This site sets a mixed chemical problem. The target, a DKNYY family protein from Bacteroidota, offers strands on which greasy and aromatic side chains (F62, V63, Y64, F94, Y98) sit among charged ones (K59, E60, K61, K65, R96), with further arginines and lysines in the loops nearby. A binder must cover the greasy patches without leaving the charges unanswered. The binder here is an 89-residue miniprotein that meets the site with one helix and a sheet. Both the structures and the outcomes below are computed from models of the complex, not measured.

Target sequence: MNKWIYLCSFFLVFSSCELLRNRSNKTKPKEAYTYYAKDFVLPAESPLRTDGIYYRVSKEKFVYKSKNYDKYYKQRPHPVIGDNRPKNDTTIYFNRWYYYQFSRNGDWISSGGYYSKEEMLAKASPFNATGDYPVYKIEKADTNVMILDLETYNWYRNDFIYLKGKAEADSLWISGQAKMDKKPEFDRRPYVFHPFTIK

Starting binder sequence: MKKKIFEVELKDAEDLDEAILAAVDIAMEILDENGFDPVAAELSRRGGQPVLSAFVEVELPDGSSIFLSRDYEASIYREDGKWWLRLEV

Co-folded model of the target and the binder:
């Protein structure tokens, strides 16, 4: 086996980490966001919760086609299955945890790709007070339901992406990437609220 | 030099989870049909953004091969009651 193949594959895994590092260095200031409102404060009795995260587990898969298996065995360890790649074409299913988090000042973030709830909860933390985060605004609200407009910068596209949210009780529904002039079509499964542990 | 854009309906998907699962299979077909010879793929979300990661073979000038993990920009969205995959290759 060519040892250069492992080295190149290893570098490409770290290229994904470099993309995450570049994302943190390629954020936009608040003033670049269309939804930014300098003095925005979420009303005290809002359906949207800011003292924790809204999380969801997603069932995902890794598809493997073992063309020339004997030549390319162990090309990339997978975090769930490790080095034990199948010898034949196969599909491996696994779970990943994702979350959204909101602040009272109109900030939000999404994070995820965790392989357990415990890992996700260990990484989740309150916002940095001085951070530059994506912004949200309230489209409409009543006592029980809040519709949100979310705006985030996609550094890979060098463009802004727009999402819709619906907060009700401990649930948050997120629309996928929708055009700004289209009504949202929410997924049937919500994200579920989990409070931060107070110490 | 120009990236190709593919937009394909994810038939029979009823929610985002089903759409993501279907999108991996279709993305593998798109890559294969366009000469990328993918060995493995998965679709995940990074910061709320879908990313297709594929492991593809690249031939070197000396006739040997290496495998690269490449990330492709993907979007999965619902429009007019249907689920769609947008993939830039």
């Amino acid at each position: 086996m060519n040892k250069w193949i492992y080295l190149c594959s290893f570098f490409l895994v770290f290229s994904s980490c470099e993309l995450l590092r570049n994302r943190s260095n390629k954020t936009k200031p608040k003033e670049a966001y269309t939804y930014y409102a300098k003095d925005f404060v979420l009303p005290a009795e809002s359906p949207l919760r800011t003292d924790g995260i809204y999380y969801r587990v997603s069932k995902e898969k890794f598809v493997y086609k073992s063309k020339n298996y004997d030549k390319y065995y162990k090309q990339r360890p997978h975090p769930v299955i490790g080095d034990n790649r199948p010898k034949n074409d196969t599909t491996i299913y696994f779970n990943r945890w994702y979350y959204y988090q909101f602040s009272r000042n109109g900030d939000w973030i999404s994070s995820g790709g965790y392989y357990s709830k415990e890992e996700m909860l260990a990484k989740a933390s309150p916002f940095n007070a001085t951070g530059d985060y994506p912004v949200y605004k309230i489209e409409k609200a009543d006592t029980n339901v809040m519709i949100l407009d979310l705006e985030t910068y996609n550094w890979y596209r060098n463009d802004f992406i727009y999402l819709k949210g619906k907060a009700e009780a401990d649930s948050l529904w997120i629309s996928g990437q929708a055009k700004m002039d289209k009504k949202p079509e929410f997924d049937r499964r919500p994200y579920v609220f989990h409070p931060f542990t107070i110490k | 030099m120009k990236k190709k854009i593919f937009e394909v309906e994810l038939k029979d998907a009823e929610d985002l989870d089903e759409a993501i699962l279907a999108a991996v299979d279709i993305a593998m077909e798109i890559l294969d049909e366009n000469g990328f010879d993918p060995v493995a793929a998965e679709l995940s979300r990074r910061g709320g953004q879908p990313v297709l990661s594929a492991f593809v073979e690249v031939e070197l000038p000396d006739g040997s091969s290496i495998f690269l993990s490449r990330d492709y920009e993907a979007s999965i969205y619902r429009e007019d009651g249907k689920w769609w995959l947008r993939l830039e290759v």

At the start, the binder's helix lays L21, V24 and M28 along the target's K61, V63 and K65, while E42, on strand 2, pairs with R96. Each step below is tried on the running best, the strongest predicted design up to that point.

### Step 1: D37S

If D37S is engineered into this binder, the model expects the target to find it a tighter partner. The mutation joins the running best.

Position 37 lies in a loop of the binder. D37 forms a salt bridge with the target's K67; S37, shorter and uncharged, has no steady contact with the target. F67 of the binder also gives up its packing against the target's Y72. The contacts show only losses, so they don't explain the gain. The step does show that a salt bridge in a model is not proof of a useful one.

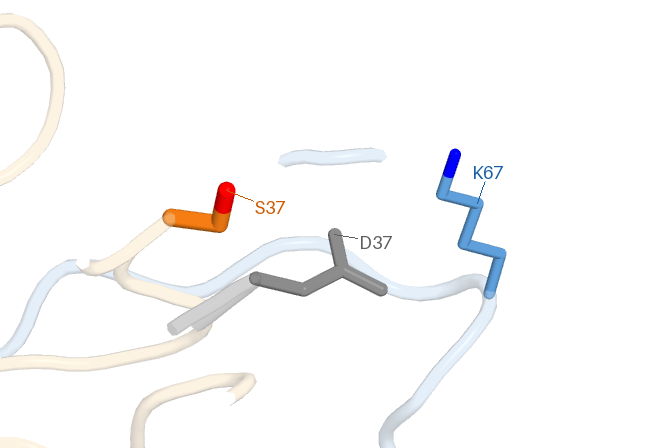
The binder mutation D37S near the target's K67, with the old side chain in gray, the new one in orange and the target in blue. Here and below, any dashes link polar atoms that lie close in one sampled model; only those that persist from model to model count as bonds in the text.

### Step 2: L16Y and R45E

In the computational screen, L16Y and R45E together are predicted to strengthen binding, and both are carried forward.

L16, on the helix, packs on the target's R56 and D187, and its backbone hydrogen-bonds to D187. Y16 turns to R188 instead, packing on it and hydrogen-bonding to it. On strand 2, R45 packs on Y98 and hydrogen-bonds to Y191. E45 keeps both contacts and adds a salt bridge with R56. The binder also shifts in its pose, and D17 loses its own salt bridge with R56. A likely reason for the gain is that an acid suits the basic R56 better than an arginine does, but the two mutations are not separated.

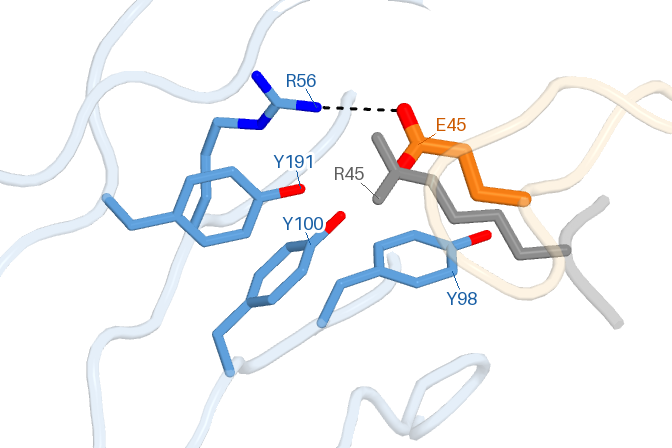
The binder mutation R45E beside the target's R56, Y98, Y100 and Y191.

### Step 3: E42I and V56A

The variant with E42I and V56A is built from the running best. Toward the target, it is predicted to be by far the weaker binder, so neither mutation is kept.

E42, on strand 2, does three jobs: it packs on the target's F62, hydrogen-bonds to H78 and forms a salt bridge with R96. I42 still packs on F62 and reaches F94, but it can make neither polar contact. V56, on strand 3, has no steady contact before or after its change to alanine. The loss probably reflects R96 and H78 going without their acidic partner, though V56A can't be cleared of a share.

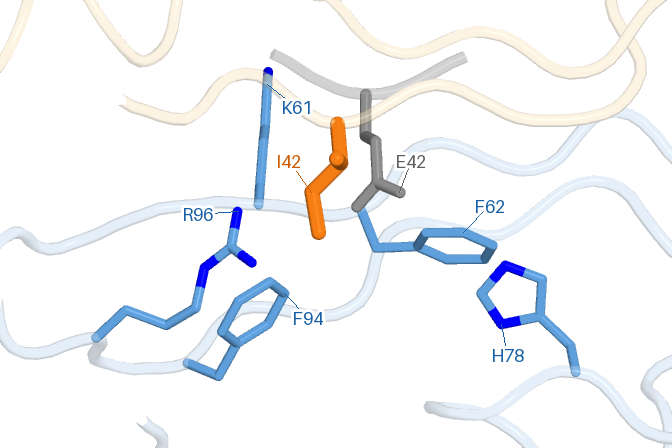
The binder mutation E42I among the target's K61, F62, H78, F94 and R96.

### Step 4: L21W

Middle of the helix, L21W in the binder: the prediction is that it weakens binding to the target, and by a large margin. L21 stays.

L21 packs on the target's E60 and K61, and its backbone hydrogen-bonds to K61. W21 keeps all of this, adds packing on K59 and Y93, and hydrogen-bonds to the backbone of K59. By contact alone it should do well, so the contacts don't explain the result. One possibility is that the much larger side chain fits only at a cost that a list of contacts doesn't show.

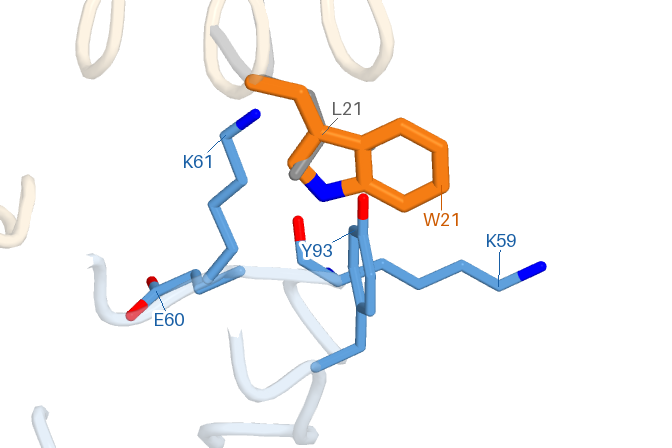
The binder mutation L21W against the target's K59, E60, K61 and Y93.

### Step 5: D25E, M28F and L43H

According to the prediction, D25E, M28F and L43H together make the binder much worse at holding the target. All three are dropped.

D25 and M28 are on the helix. E25 keeps the salt bridge with the target's K61 and adds packing on K61 and V63. F28 still packs on K65 but loses V63. On strand 2, L43 has only marginal contact with the target, whereas H43 packs on E60 and hydrogen-bonds to it. The pose shifts, and E45 loses its backbone hydrogen bond to Y98. The new contacts evidently don't make up for the change, but nothing here shows which mutation is at fault.

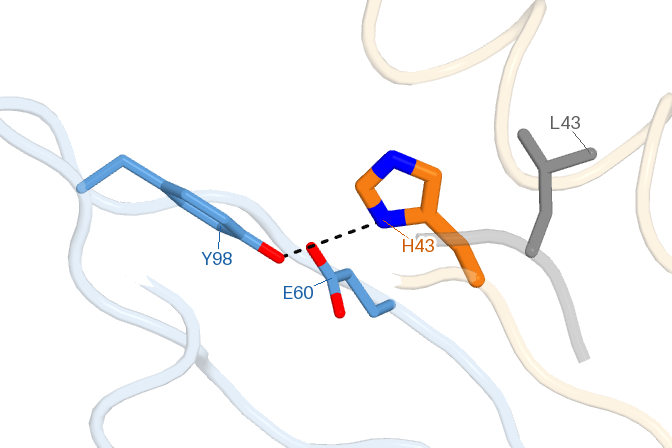
The binder mutation L43H near the target's E60 and Y98.

### Step 6: S53Q

If S53Q is engineered into this binder, the target is expected to find it a practically unchanged partner. The running best stays as it was.

Position 53 is on strand 3. Neither the serine nor the longer glutamine makes a steady contact with the target, and both are polar and uncharged. A side chain that doesn't engage the target probably has little influence on the interface.

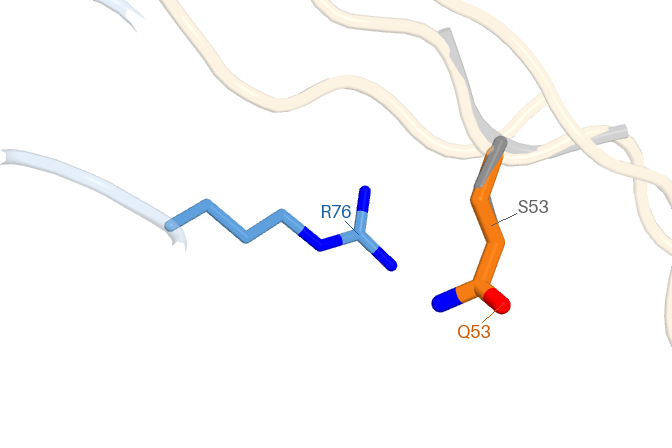
The binder mutation S53Q, with the target's R76 nearby.

### Step 7: M28Q and E73R

In the computational screen, M28Q and E73R together are predicted to weaken binding severely, and both are set aside.

M28 packs on the target's V63 and K65; Q28 keeps only V63. On strand 4, E73 packs on R157. R73 still packs there and hydrogen-bonds to Q177, but it sets one positive charge close to another. The binder's E88 forms a salt bridge with R157 as the pose shifts. Repulsion between R73 and R157 is a plausible cause, with the polar glutamine at 28 a possible second one.

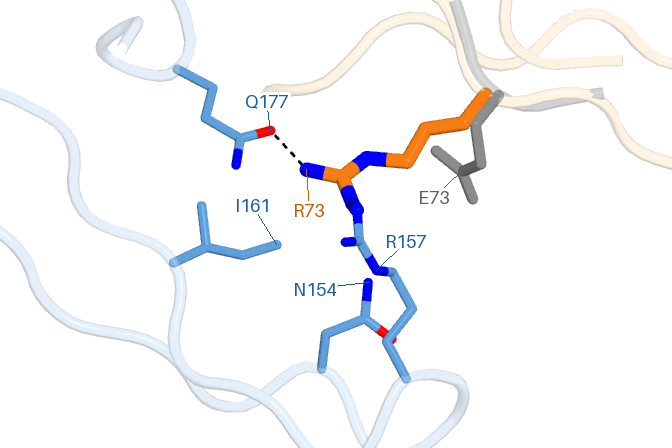
The binder mutation E73R near the target's N154, R157, I161 and Q177.

### Step 8: A41L

The A41L variant is built from the running best. Toward the target, it is predicted to be much the weaker binder, and A41 is retained.

A41 is on strand 2, where its backbone pairs with the backbone of the target's V63. L41 keeps that pairing, yet the pose shifts and D17 no longer packs on R189. Since the hydrogen bond survives, the added bulk is the likely problem: a strand lying this close to the target may have little room for a larger side chain.

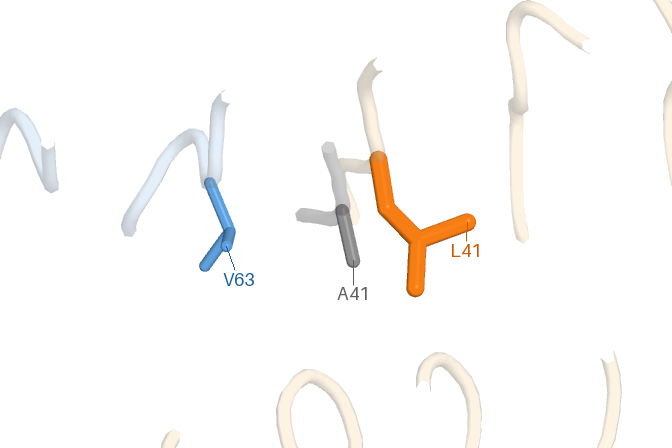
The binder mutation A41L beside the target's V63.

### Step 9: F55G, E73S and S75E

F55G on strand 3, with E73S and S75E on strand 4 of the binder: the trio is predicted to strengthen binding to the target. All three enter the running best.

F55 packs on the target's Y72 and Q75, and G55 gives up nearly all of that. E73 only packs on R157, while S73 hydrogen-bonds to it. S75 has no steady contact, while E75 forms a salt bridge with R157. Elsewhere, E57 gains a hydrogen bond to N68 and V51 packs on Y156. The better polar contacts with R157 may outweigh the lost aromatic packing, although the three mutations are never tested apart.

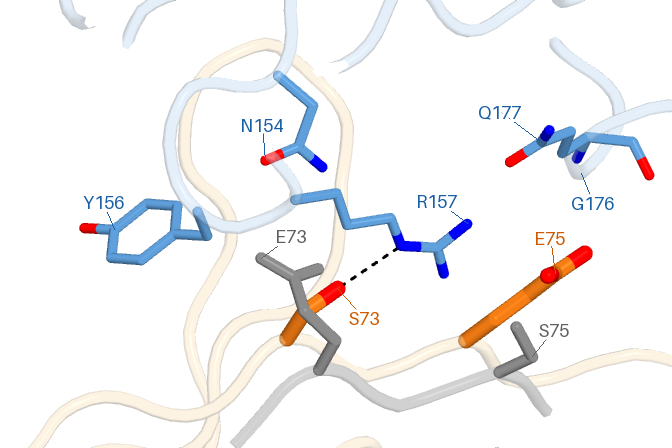
The binder mutations E73S and S75E around the target's N154, Y156, R157, G176 and Q177.

### Step 10: L21F and E57V

According to the prediction, L21F and E57V together make the binder far worse at holding the target. Neither is kept.

F21 packs on the target's K59, E60 and K61 and keeps the backbone hydrogen bond to K61, but loses Y93. On strand 3, E57 hydrogen-bonds to N68; V57 can't, and hardly meets it. The salt bridge between E75 and R157 also disappears. The loss of polar contacts is a reasonable suspect, and a larger ring at position 21 is another.

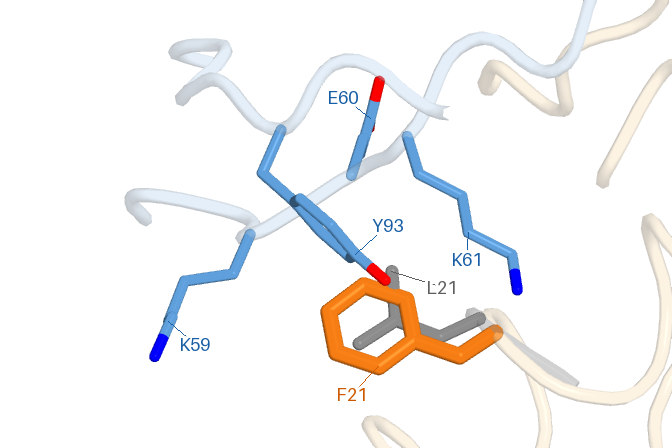
The binder mutation L21F against the target's K59, E60, K61 and Y93.

### Step 11: G48E and A74Y

If G48E and A74Y are engineered into this binder, the model expects the target to find it a far looser partner. The running best is unchanged.

G48 sits in a loop, where its backbone hydrogen-bonds to the target's S110. E48 loses that bond and keeps only a glancing contact. On strand 4, A74 has slight contact with R157, and Y74 has none that is steady. The pose shifts, and E45 loses both its salt bridge with R56 and its backbone hydrogen bond to Y98. Replacing a glycine and an alanine with much larger residues may be what disturbs the fit.

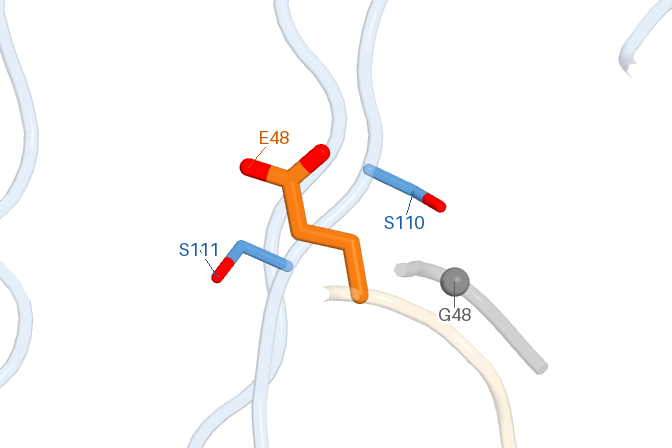
The binder mutation G48E near the target's S110 and S111, with the old binder laid onto the new pose.

### Step 12: F67Y

In the computational screen, F67Y is predicted to leave binding about the same, so F67 remains.

F67, on strand 4, packs on the target's K71 and Y72. Y67 packs on Y72, Q75 and R76 instead. Around it, E57 gains a hydrogen bond to Y72 while A40 loses its packing there. Both side chains are aromatic and of similar size, which probably explains why the exchange matters so little.

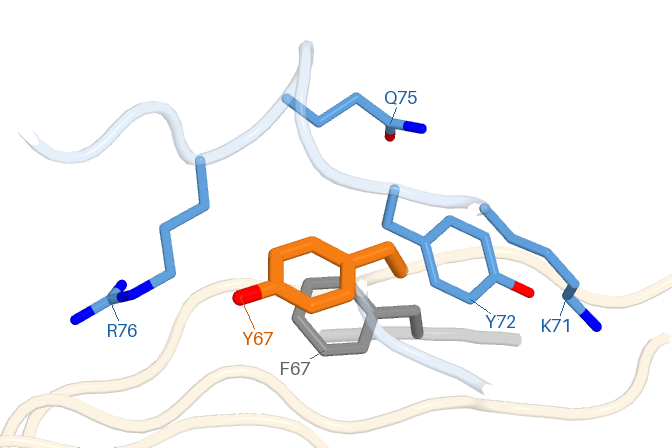
The binder mutation F67Y near the target's K71, Y72, Q75 and R76.

### Step 13: E7L

The E7L variant is built from the running best. Toward the target, it is predicted to be neither clearly stronger nor clearly weaker, and E7 stays.

E7, on strand 1, forms a salt bridge with the target's K179. L7 makes no steady contact. The only other change is that D17 packs on R189. It seems that this salt bridge contributes little to the predicted binding.

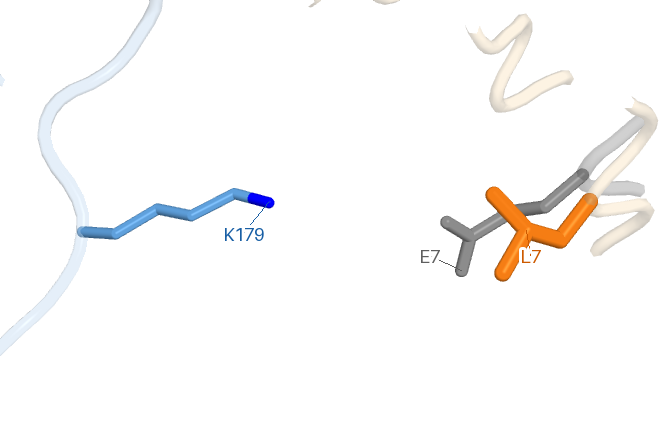
The binder mutation E7L near the target's K179.

### Step 14: L21Q, S53A and D71E

L21Q on the helix, S53A on strand 3 and D71E on strand 4 of the binder: together they are predicted to weaken binding to the target, plainly but not drastically. None is kept.

Q21 packs on the target's E60, K61 and Y93 as L21 does, and adds a hydrogen bond to the backbone of K59. A53 has only slight contact with R76. E71 keeps D71's packing on Y156, hydrogen-bonds to it and gains a salt bridge with R76. Meanwhile the pose shifts, M28 leaves K65 and E45 loses R56. Those losses may outweigh the local gains.

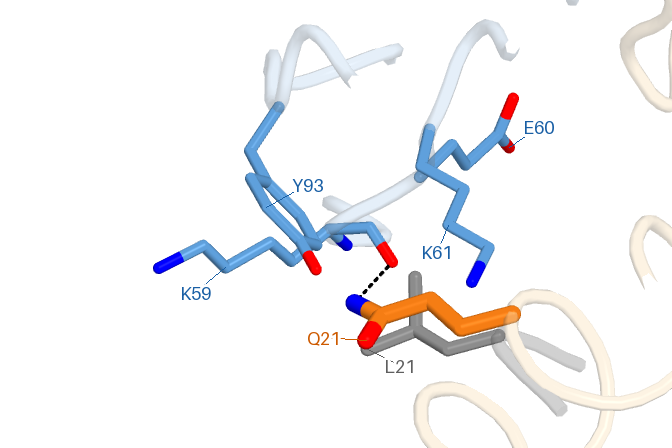
The binder mutation L21Q, tried with S53A and D71E, against the target's K59, E60, K61 and Y93.

### Step 15: L21Q, G48K and V51I

According to the prediction, L21Q, G48K and V51I together make the binder worse at holding the target, again by a moderate margin. The running best stands.

Q21 makes the same contacts as in the previous step. K48 trades the glycine's backbone hydrogen bond to S110 for a salt bridge with D187 and packing on I174. I51, on strand 3, packs on Y156 as V51 does. The pose shifts again, and Y16 loses its packing on R188. A polar side chain in a largely packed position is one plausible weakness, but the mutations can't be told apart.

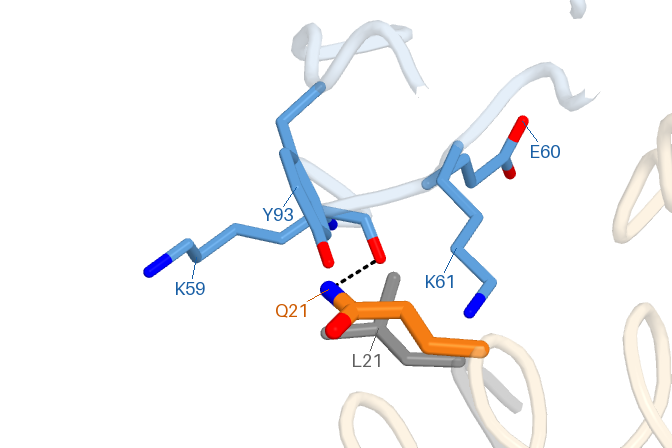
The binder mutation L21Q, tried with G48K and V51I, against the target's K59, E60, K61 and Y93.

### Step 16: E42L and Q49E

If E42L and Q49E are engineered into this binder, the target is predicted to find it a much looser partner. Both are rejected.

L42 packs on the target's F94 but loses F62, H78 and R96, all of which E42 engages. On strand 3, Q49 packs on I161, while E49 makes only loose contact around it. As with isoleucine at position 42, the likely cost is the missing acid opposite R96, with Q49E a possible contributor.

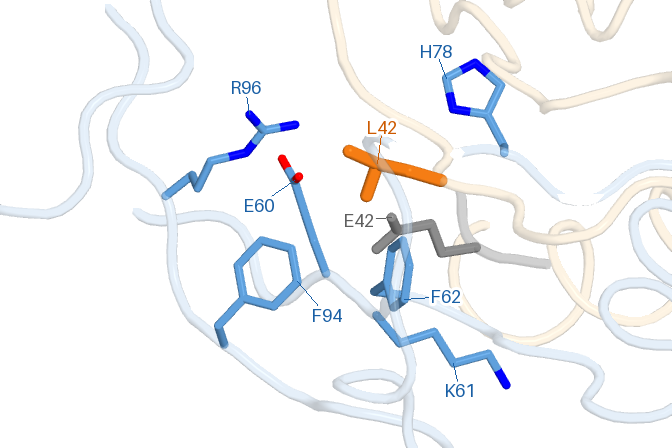
The binder mutation E42L among the target's E60, K61, F62, H78, F94 and R96.

### The final design

The overall best is the design reached at step 9. It carries D37S, L16Y, R45E, F55G, E73S and S75E, and is predicted to bind far better than the start.

Final binder sequence: MKKKIFEVELKDAEDYDEAILAAVDIAMEILDENGFSPVAAELSERGGQPVLSAGVEVELPDGSSIFLSRDYSAEIYREDGKWWLRLEV

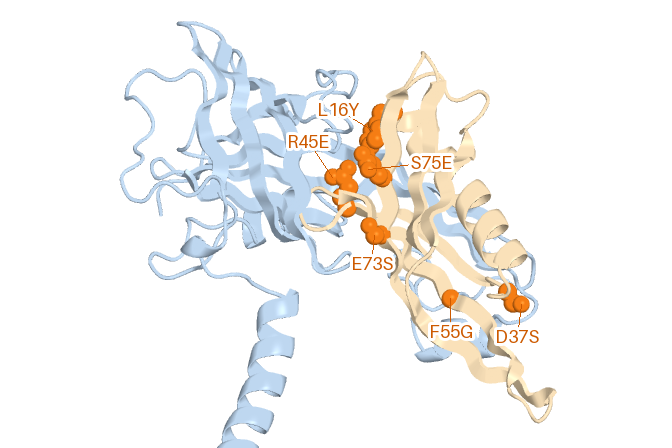
The whole final complex, with the target in pale blue, the binder in pale orange and the side chains that differ from the start as orange spheres.

### What this target wants from a binder

The predictions favor acids opposite the target's arginines. E42 answers R96 and H78, and both greasy replacements fare far worse, though each comes with a companion. E45 facing R56, and E75 with S73 facing R157, arrive in improved designs, again in company. A basic residue near R157 is best avoided.

On the helix, the predictions favor leucine at 21: tryptophan alone is far worse, and phenylalanine and glutamine also lose in combinations. M28 looks worth keeping, but its replacements are never tested alone. Alanine at 41 should stay small. Glycine at 48 is the safer choice, since both charged replacements appear in weaker designs.

Other positions are forgiving. Position 53 accepts glutamine, 67 accepts either phenylalanine or tyrosine, and 7 does without its salt bridge. At 37, losing one even accompanies a gain. The broader lesson is to value a contact by what happens when it is removed, not by its presence alone.